Researcher: The target is an archaeal RNA 2',3'-cyclic phosphodiesterase.

Target sequence: MNQKRVFLAINLPKELKEKICSTFLEKLPEEGLKKVEKENLHVTLLFIGYVSENYIEELKEKLQSLSSAERFGASLKGIGRFGNRVLWLGVDKNAERIMELNKRACELLGIKDERFTPHVTLARNKRMPYAKFAELADKLKEIKFEESFPVESVDIMESILLRAGPIYKKLAELKLT

Starting antibody Fv, numbered sequentially along each chain: VH: EVQLVESGGGLVQPGGSLRLSCAASGFTFGPFFISWVRQAPGKGLEWVSVIGYKGETDYADSVKGRFTISRHNSKNTLYLQMNSLRAEDTAVYYCARRGFDTGVWGQGTTVTVSS VL: DIVMTQSPSFLSASVGDRVTITCRASQGDIYDLAWYQQKPGKAPKLLIYAIDDLASGVPSRFSGSGSGTEFTLTISSLQPEDFATYYCQQIGNSPWYTFGQGTKLEIK

The predicted pose of the binder on its target:
Amino acid sequence: MNQKRVFLAINLPKELKEKICSTFLEKLPEEGLKKVEKENLHVTLLFIGYVSENYIEELKEKLQSLSSAERFGASLKGIGRFGNRVLWLGVDKNAERIMELNKRACELLGIKDERFTPHVTLARNKRMPYAKFAELADKLKEIKFEESFPVESVDIMESILLRAGPIYKKLAELKLT
Amino acid sequence: EVQLVESGGGLVQPGGSLRLSCAASGFTFGPFFISWVRQAPGKGLEWVSVIGYKGETDYADSVKGRFTISRHNSKNTLYLQMNSLRAEDTAVYYCARRGFDTGVWGQGTTVTVSS
Amino acid sequence: DIVMTQSPSFLSASVGDRVTITCRASQGDIYDLAWYQQKPGKAPKLLIYAIDDLASGVPSRFSGSGSGTEFTLTISSLQPEDFATYYCQQIGNSPWYTFGQGTKLEIK
Repeated sequence: MNQKRVFLAINLPKELKEKICSTFLEKLPEEGLKKVEKENLHVTLLFIGYVSENYIEELKEKLQSLSSAERFGASLKGIGRFGNRVLWLGVDKNAERIMELNKRACELLGIKDERFTPHVTLARNKRMPYAKFAELADKLKEIKFEESFPVESVDIMESILLRAGPIYKKLAELKLT
Repeated sequence: EVQLVESGGGLVQPGGSLRLSCAASGFTFGPFFISWVRQAPGKGLEWVSVIGYKGETDYADSVKGRFTISRHNSKNTLYLQMNSLRAEDTAVYYCARRGFDTGVWGQGTTVTVSS
Repeated sequence: DIVMTQSPSFLSASVGDRVTITCRASQGDIYDLAWYQQKPGKAPKLLIYAIDDLASGVPSRFSGSGSGTEFTLTISSLQPEDFATYYCQQIGNSPWYTFGQGTKLEIK
């Protein structure tokens, strides 16, 4: 009986991940935060959770109709946070179309995902006090950043927990039209 | 609002049987591993059993051969058939699903095995 | 089978104290571990997942750490609502879901 930690993602071009890293990740303090590794930067479409390895083929089949959605361009712009827990880079242009993909995926899988907000997680707070975490986010908002990326697929991802942090493995790619 | 609601607990004599149910609302069991976890009075949490998508099951050694976990996908309901009950099976029984960064637990149903 | 052993089993502390609870696995490397808080008469509540990530709605005074076979839950400044019983749970690649025996945290 084998389980996988599974989520749906919109993956980013390599060049954009490098730009996010040089613009934001390299400016984050090491103490008190858990930074996302450059290679792991993505937009999460839907967290699914622990599922049977045997479900993966049915997951692909259930989500196949997402491929009927048209491709589009989106943009990353704006620093935000979820409370005292997560520092993120937001999706600006066509965020609503990513929300539509999330809603459709939720319907296909029978999962609720209230308050979905498209974003790229930059770091998770481990020990930084609220005031410092908020101040860090405010300072990062002063950096001008707006970059486009294509939304051409929804990927089924596995999160594999390792001693040095998670790695993400693509299990399937659901190309849009 | 994602919910799990257990039912079917009660008082039963040693050697008896009970069937517990866990009904889900706000999500489908489909993709998820769902577990039974129990807690004897004044004691810690003890994993009992788990079921996966294709009906894969596993059990704690303490209940193997006596308990059977099952699911009815169209009813979105999980079951635990408990046979040959012993006094040490007395506990609150929870069903639980684990998400990525959330946990969903029911409120529990109480099973008392006593003469 | 993997046995998860928590230390201490009981802890008495004052509001404002820094509290540390340890969880040790009997064997193997543990790559996925959760921490739960349970108050009397209530179901457990997830605090920490994936060893060191805060669950939704959990204040940052809670933190997780560790690797291999030893893991720690820390409460940096204890609050009145933090008096509860705490459990660790290992989550393997197979569905072995093993809990520690619990640590009861009481007001001094």

Every structure and outcome here is a model's prediction, unverified by measurement.

The first trial puts glutamine in place of VH Gly30, arginine in place of VH Tyr53 and glycine in place of VL Ala55. Is predicted binding better or worse?

Modeller: Worse. In CDR-H2, Arg53 still lies against the target's helical Tyr55 and Glu58, adding a salt bridge to Glu58 and a hydrogen bond to Asn54. The other replacements only graze the target, so the contacts don't explain the drop.

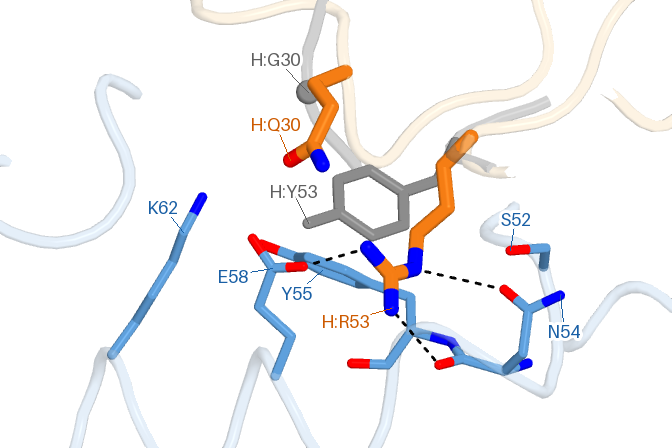
VH Tyr53 to arginine and Gly30 to glutamine, with old side chains gray, new ones orange, and target residues including Tyr55 and Glu58 blue. In every panel, a dashed line is a polar contact in that particular model; the text counts only contacts that most of the models share.

Researcher: What about histidine in place of VH Tyr53, arginine in place of VL Leu54 and asparagine in place of VL Tyr97?

Modeller: Predicted binding improves, and this becomes the working design. In CDR-L2, Leu54 rested against target Arg85, whereas Arg54 hydrogen-bonds to the backbone of target Asn84, Asn125 and Lys126. Arginine's long, donor-rich side chain suits exposed carbonyls, which may help. His53 preserves tyrosine's contacts, while Asn97 in CDR-L3 gives up a hydrogen bond to target Gln3.

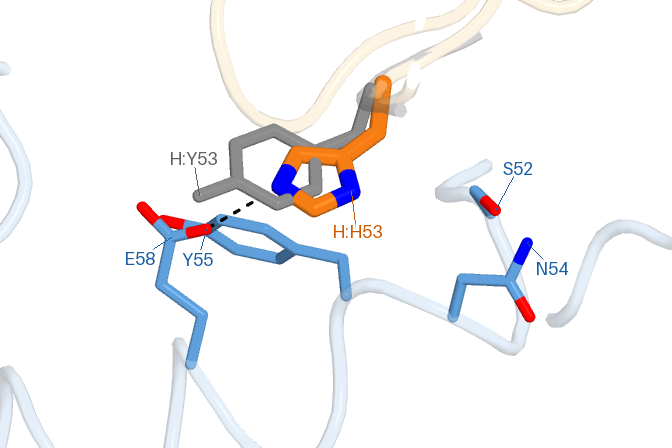
VH Tyr53 to histidine, beside target Tyr55 and Glu58.

Researcher: Do serine in place of VH Gly30 and valine in place of VH Phe33 impair binding?

Modeller: No, it is predicted to stay intact, and the working design stands. In CDR-H1, Ser30 gains a hydrogen bond to target Lys62. The smaller Val33 loses target Gln3 but forms a backbone hydrogen bond with target Tyr50, so gains and losses may cancel.

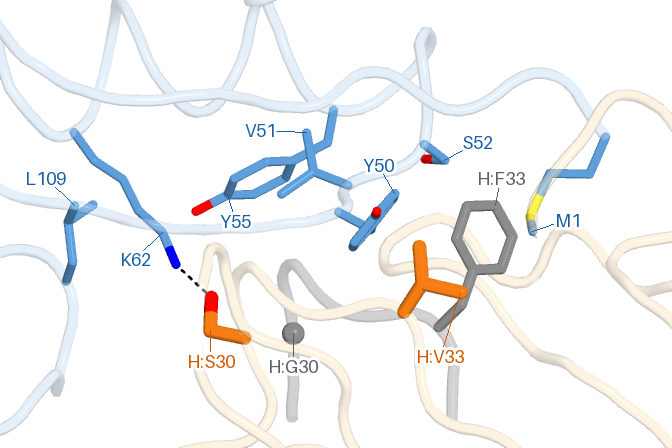
VH Phe33 to valine and Gly30 to serine, near target Tyr50 and Lys62.

Researcher: With tyrosine back in place of VH His53 and leucine in place of VL Arg54, would the antibody lose grip?

Modeller: Yes, its modelled grip loosens. Tyr53 makes the same contacts as histidine, but Leu54 trades the backbone hydrogen bonds for contact with target Arg85. I suspect that trade, though both positions change together.

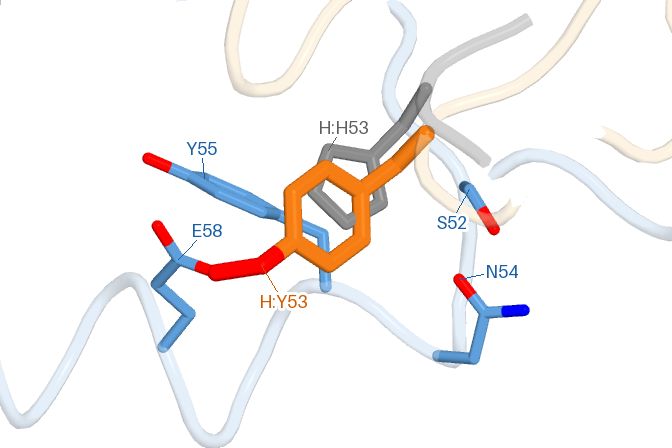
VH His53 to tyrosine, beside target Tyr55 and Glu58.

Researcher: Before I order serine in place of VH Phe27, phenylalanine in place of VH Arg98 and aspartate in place of VL Tyr49, do they hurt?

Modeller: They are predicted to be essentially neutral, and aren't kept. Ser27 gains a hydrogen bond to the backbone of target Gly110. Position 98 in CDR-H3 loses target Tyr50, and framework position 49 loses its hydrogen bond to target Arg124. Those contacts seem dispensable in this combination.

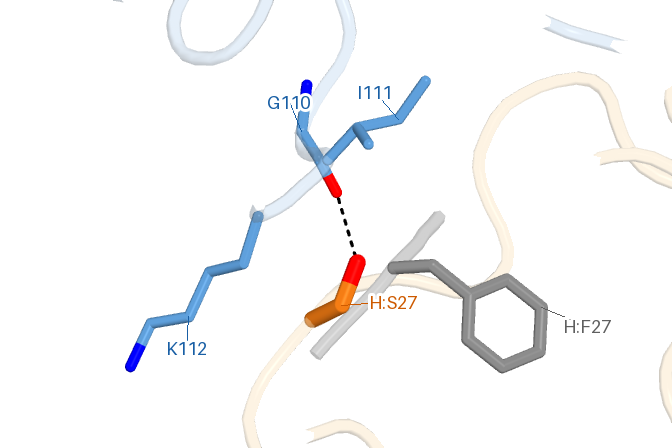
VH Phe27 to serine, near target Gly110.

Researcher: So if I introduce tryptophan in place of VL Tyr31, phenylalanine in place of VL Asp32 and proline in place of VL Tyr49, does binding go down?

Modeller: Yes, it falls sharply in the prediction, with no reliable bound arrangement. In CDR-L1, Tyr31 covered target Leu161, Leu162 and Arg163, and Asp32 hydrogen-bonded to target Tyr50. Bulkier rings might crowd that patch, and proline might distort the framework strand, but I can't separate these effects.

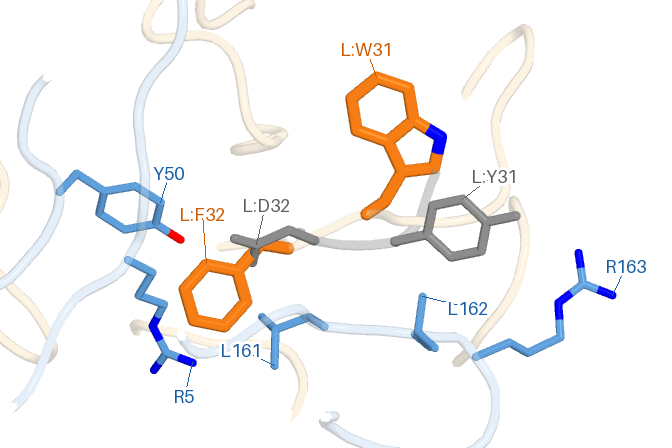
VL Asp32 to phenylalanine and Tyr31 to tryptophan, with target Tyr50, Leu161, Leu162 and Arg163.

Researcher: I'm considering tryptophan in place of VH His53, alanine in place of VH Thr57 and isoleucine in place of VL Asp53. Better or worse than the working design?

Modeller: Far worse, by prediction. Trp53 loses the hydrogen bond to target Glu58, and Ile53 swaps a salt bridge with target Lys126 for contact with Arg124. Thr57 had only brushed the target. VL Tyr31 also leaves the target's Leu161 patch, suggesting a wider shift.

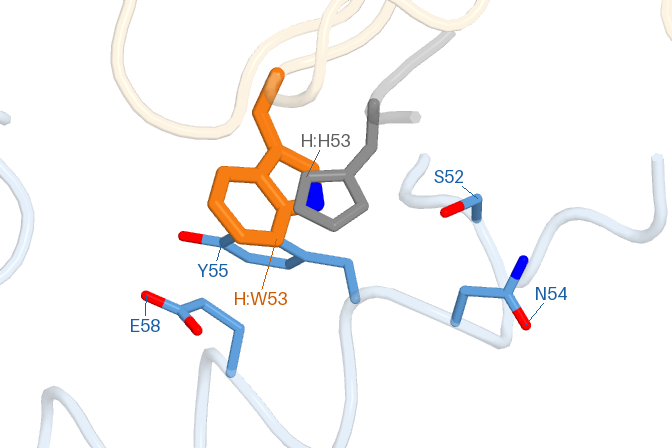
VH His53 to tryptophan, beside target Tyr55 and Glu58.

Researcher: Is binding worse or better with serine in place of VH Glu56 and tryptophan in place of VH Arg98?

Modeller: Worse, the model predicts. Glu56 in CDR-H2 lay against target Met1 and hydrogen-bonded to Ser52, a reach that serine probably lacks. Trp98 loses target Tyr50, but so did phenylalanine in a neutral trial, making position 56 the likelier cause.

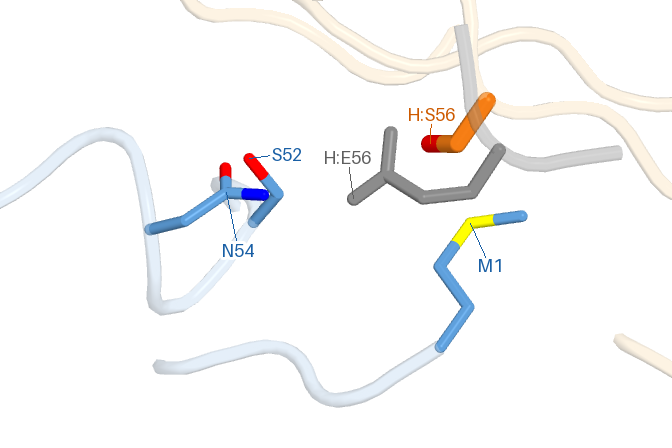
VH Glu56 to serine, near target Met1 and Ser52.

Researcher: Do threonine in place of VH His53, isoleucine in place of VH Phe100 and glutamine in place of VL Arg54 impair binding?

Modeller: Yes, predicted binding is impaired. Phe100 in CDR-H3 spreads across the target's strands, and the smaller isoleucine loses Phe7 and Ser159 there. Gln54 fails to keep arginine's hydrogen bonds, and Thr53 exchanges target Glu58 for Ser52. Any of these could contribute.

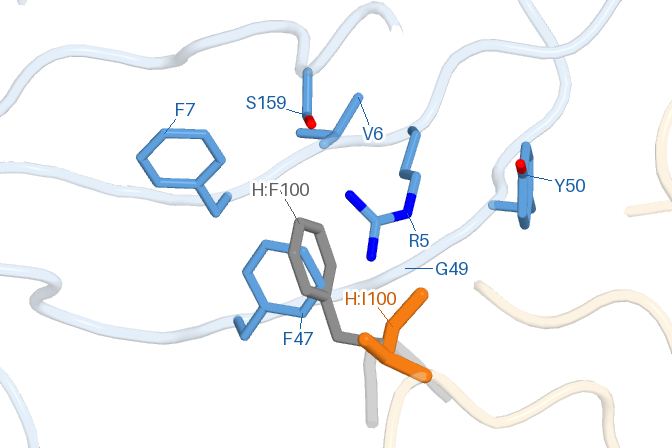
VH Phe100 to isoleucine, among target Arg5, Phe7, Phe47 and Ser159.

Researcher: Would tyrosine in place of VH Phe100 and tyrosine in place of VL Pro95 loosen the grip?

Modeller: No, the expected grip is unchanged, and neither is kept. Tyr100 retains the ring's contacts and adds a hydrogen bond to target Ser159, so the site seems to accept either aromatic. Tyr95 reaches target Met1 as VH Phe33 loses it.

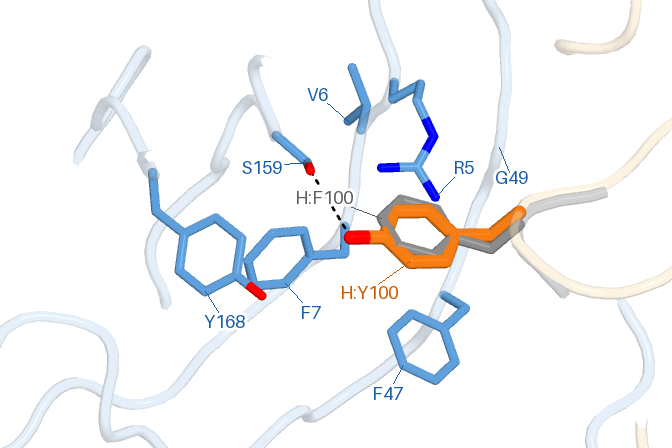
VH Phe100 to tyrosine, among target Phe7, Phe47 and Ser159.

Researcher: Before I order valine in place of VH Arg98 and tyrosine in place of VH Gly99, do they hurt?

Modeller: They are neutral in the prediction, so the working design stays. Tyr99 adds contact with target Phe47 and Ile48, including a hydrogen bond to Phe47's backbone. Meanwhile Val98 loses target Tyr50 and VH Phe100 loses target Phe7, perhaps offsetting that gain.

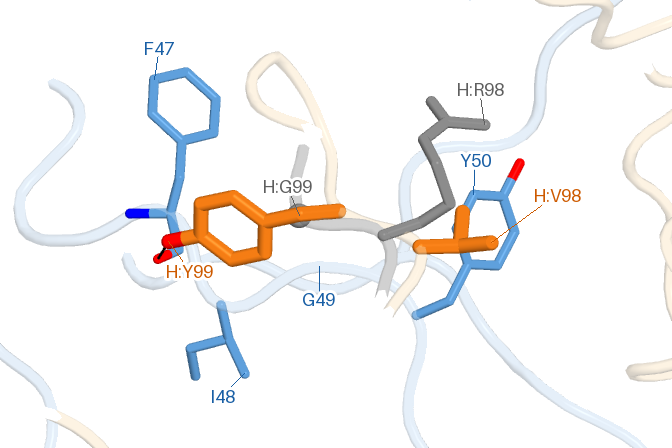
VH Gly99 to tyrosine and Arg98 to valine, by target Phe47, Ile48 and Tyr50.

Researcher: If I introduce glycine in place of VL Asp52 and lysine in place of VL Asn93, does binding go down?

Modeller: No, predicted binding goes up, and both join the working design. Gly52 gives up salt bridges to target Lys34 and Lys126, keeping a backbone hydrogen bond to Lys126. Lys93 in CDR-L3 makes no lasting contact. Glycine might let CDR-L2 settle more comfortably, but the contacts don't explain the gain.

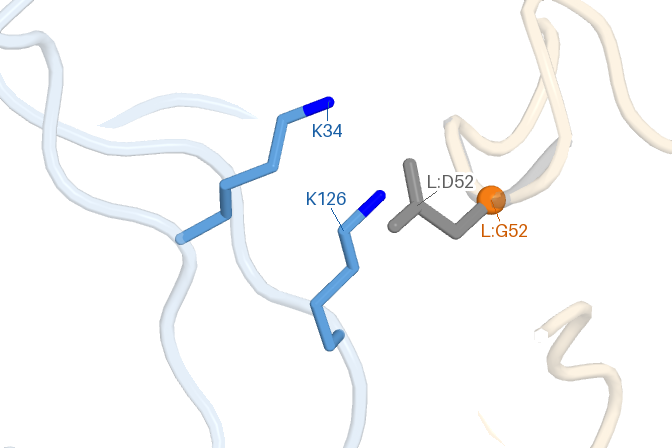
VL Asp52 to glycine, near target Lys34 and Lys126.

Researcher: How does valine in place of VH Phe33, with glycine in place of VL Pro95, compare with that design?

Modeller: About the same in predicted binding, so neither is adopted. Val33 again trades target Gln3 for a backbone hydrogen bond with Tyr50, and Gly95 only skims the target. CDR-L1 loses contacts around target Leu161 and Arg163, while VH Thr28 and Phe100 gain hydrogen bonds, possibly compensating.

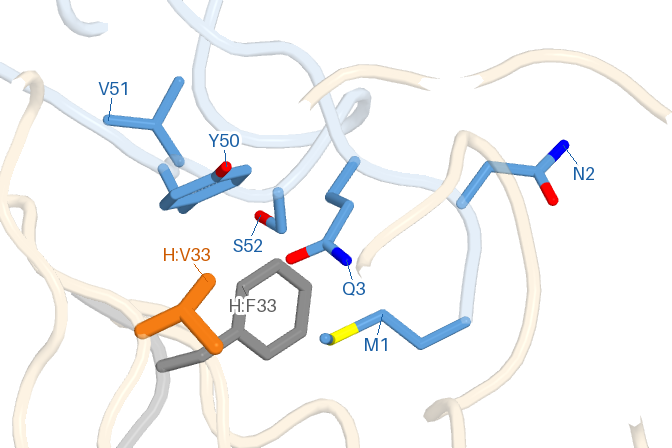
VH Phe33 to valine, near target Gln3 and Tyr50.

Researcher: Is binding worse or better with aspartate in place of VL Gly92, threonine in place of VL Ser94 and glycine in place of VL Pro95?

Modeller: It is predicted to be worse. Asp92 gains a backbone hydrogen bond to target Gln3, while Thr94 and Gly95 skim the target's N-terminus. VL Asp29 and Tyr31 lose their hold on the target's Leu161 to Arg163 stretch, but that also happened in the previous, neutral trial, so the cause is unclear.

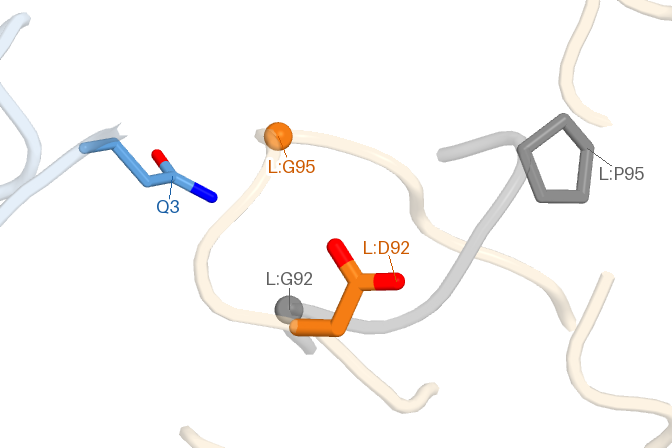
VL Gly92 to aspartate and Pro95 to glycine, near target Gln3.

Researcher: Does valine in place of VH Phe33, with threonine in place of VL Ser94, impair binding?

Modeller: Yes, modelled binding weakens. Val33 makes its usual trade, and VL Asn97 loses a hydrogen bond it had formed with target Gln3. Neither residue at 94 engages the target. Both trials containing Thr94 fare worse, so it may disturb CDR-L3, though it never appears alone.

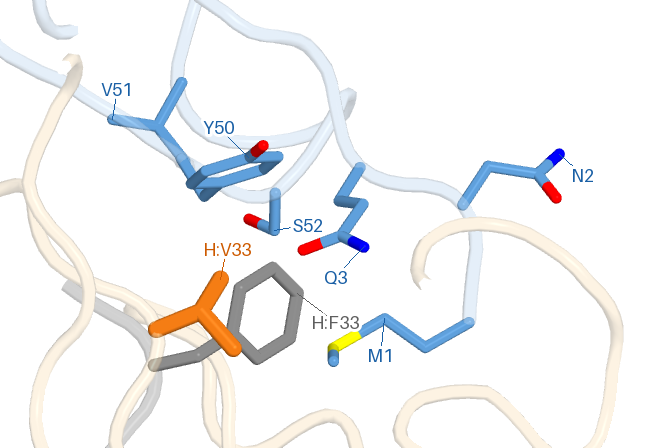
VH Phe33 to valine, with target Met1, Gln3 and Tyr50.

Researcher: With valine in place of VH Phe33 and leucine in place of VL Arg54, would the antibody lose grip?

Modeller: Yes, the predicted loss is large. Val33 keeps phenylalanine's partners this time, but Leu54 abandons the backbone of target Asn84 and Asn125 for Arg85. Since Val33 has been tolerated in other combinations, losing arginine is the stronger suspect.

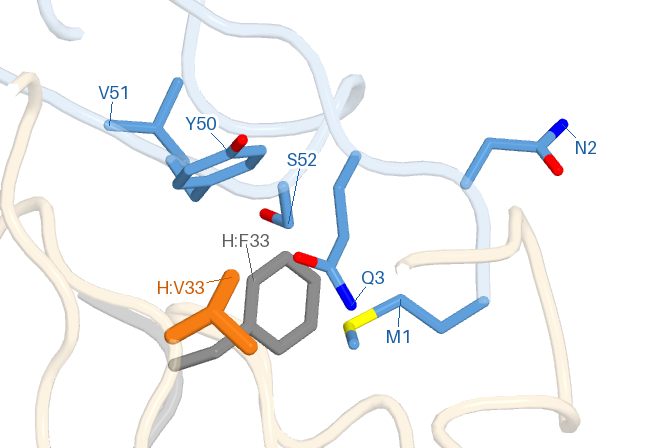
VH Phe33 to valine, beside target Tyr50, Val51 and Ser52.

Researcher: Before I order leucine in place of VL Arg54 and aspartate in place of VL Gly92, do they hurt?

Modeller: Yes, predicted binding suffers. Leu54 again forfeits arginine's hydrogen bonds, Asp92 finds no stable partner, and VL Asp29 loses its salt bridge to target Arg163. Either replacement could contribute, but every trial that removes Arg54 fares worse.

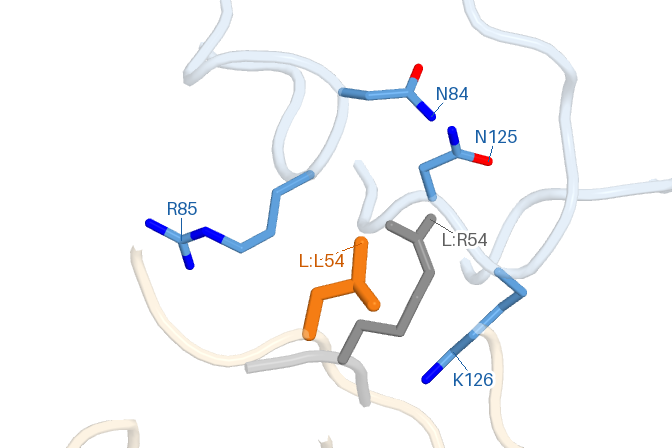
VL Arg54 to leucine, near target Asn84, Arg85 and Asn125.

Researcher: Which design is best overall, and what does this target want?

Modeller: The working design, carrying VH His53 and VL Gly52, Arg54, Lys93 and Asn97. It is predicted to bind far better than the start, with a confidently modelled interface.

Final sequence: VH: EVQLVESGGGLVQPGGSLRLSCAASGFTFGPFFISWVRQAPGKGLEWVSVIGHKGETDYADSVKGRFTISRHNSKNTLYLQMNSLRAEDTAVYYCARRGFDTGVWGQGTTVTVSS VL: DIVMTQSPSFLSASVGDRVTITCRASQGDIYDLAWYQQKPGKAPKLLIYAIGDRASGVPSRFSGSGSGTEFTLTISSLQPEDFATYYCQQIGKSPWNTFGQGTKLEIK

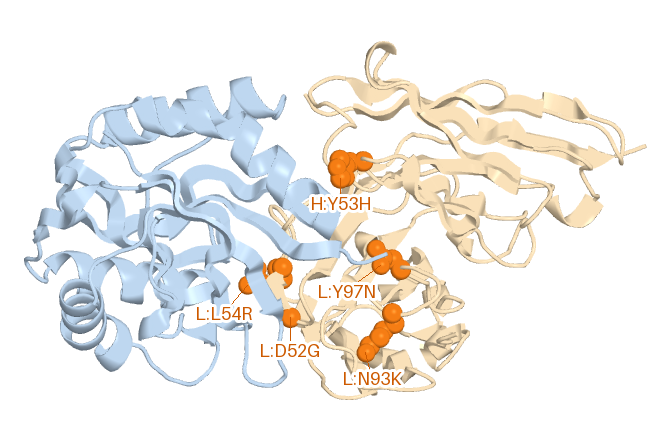
The final complex, with the target pale blue, the binder pale orange and side chains that differ from the start as orange spheres.

Modeller: The predictions most consistently favor arginine at VL 54, donating hydrogen bonds to the backbone of target Asn84 and Asn125. They also favor phenylalanine or tyrosine at VH 100 over target Phe7 and Phe47, histidine at VH 53 against target Tyr55, and glutamate at VH 56 reaching target Ser52. In VL, the favored design keeps Asp29, Tyr31 and Asp32 around target Arg163, Leu161 and Tyr50, and Asp53 paired with target Lys126, while glycine serves at 52. VH 33 and 98 look more forgiving.

The predictions discourage leucine or glutamine at VL 54, aspartate at VL 92, threonine at VL 94, tryptophan or arginine at VH 53, and bulkier CDR-L1 rings combined with proline at VL 49. All these preferences are inferred from combined replacements, and an extra hydrogen bond or salt bridge does not reliably improve predicted binding.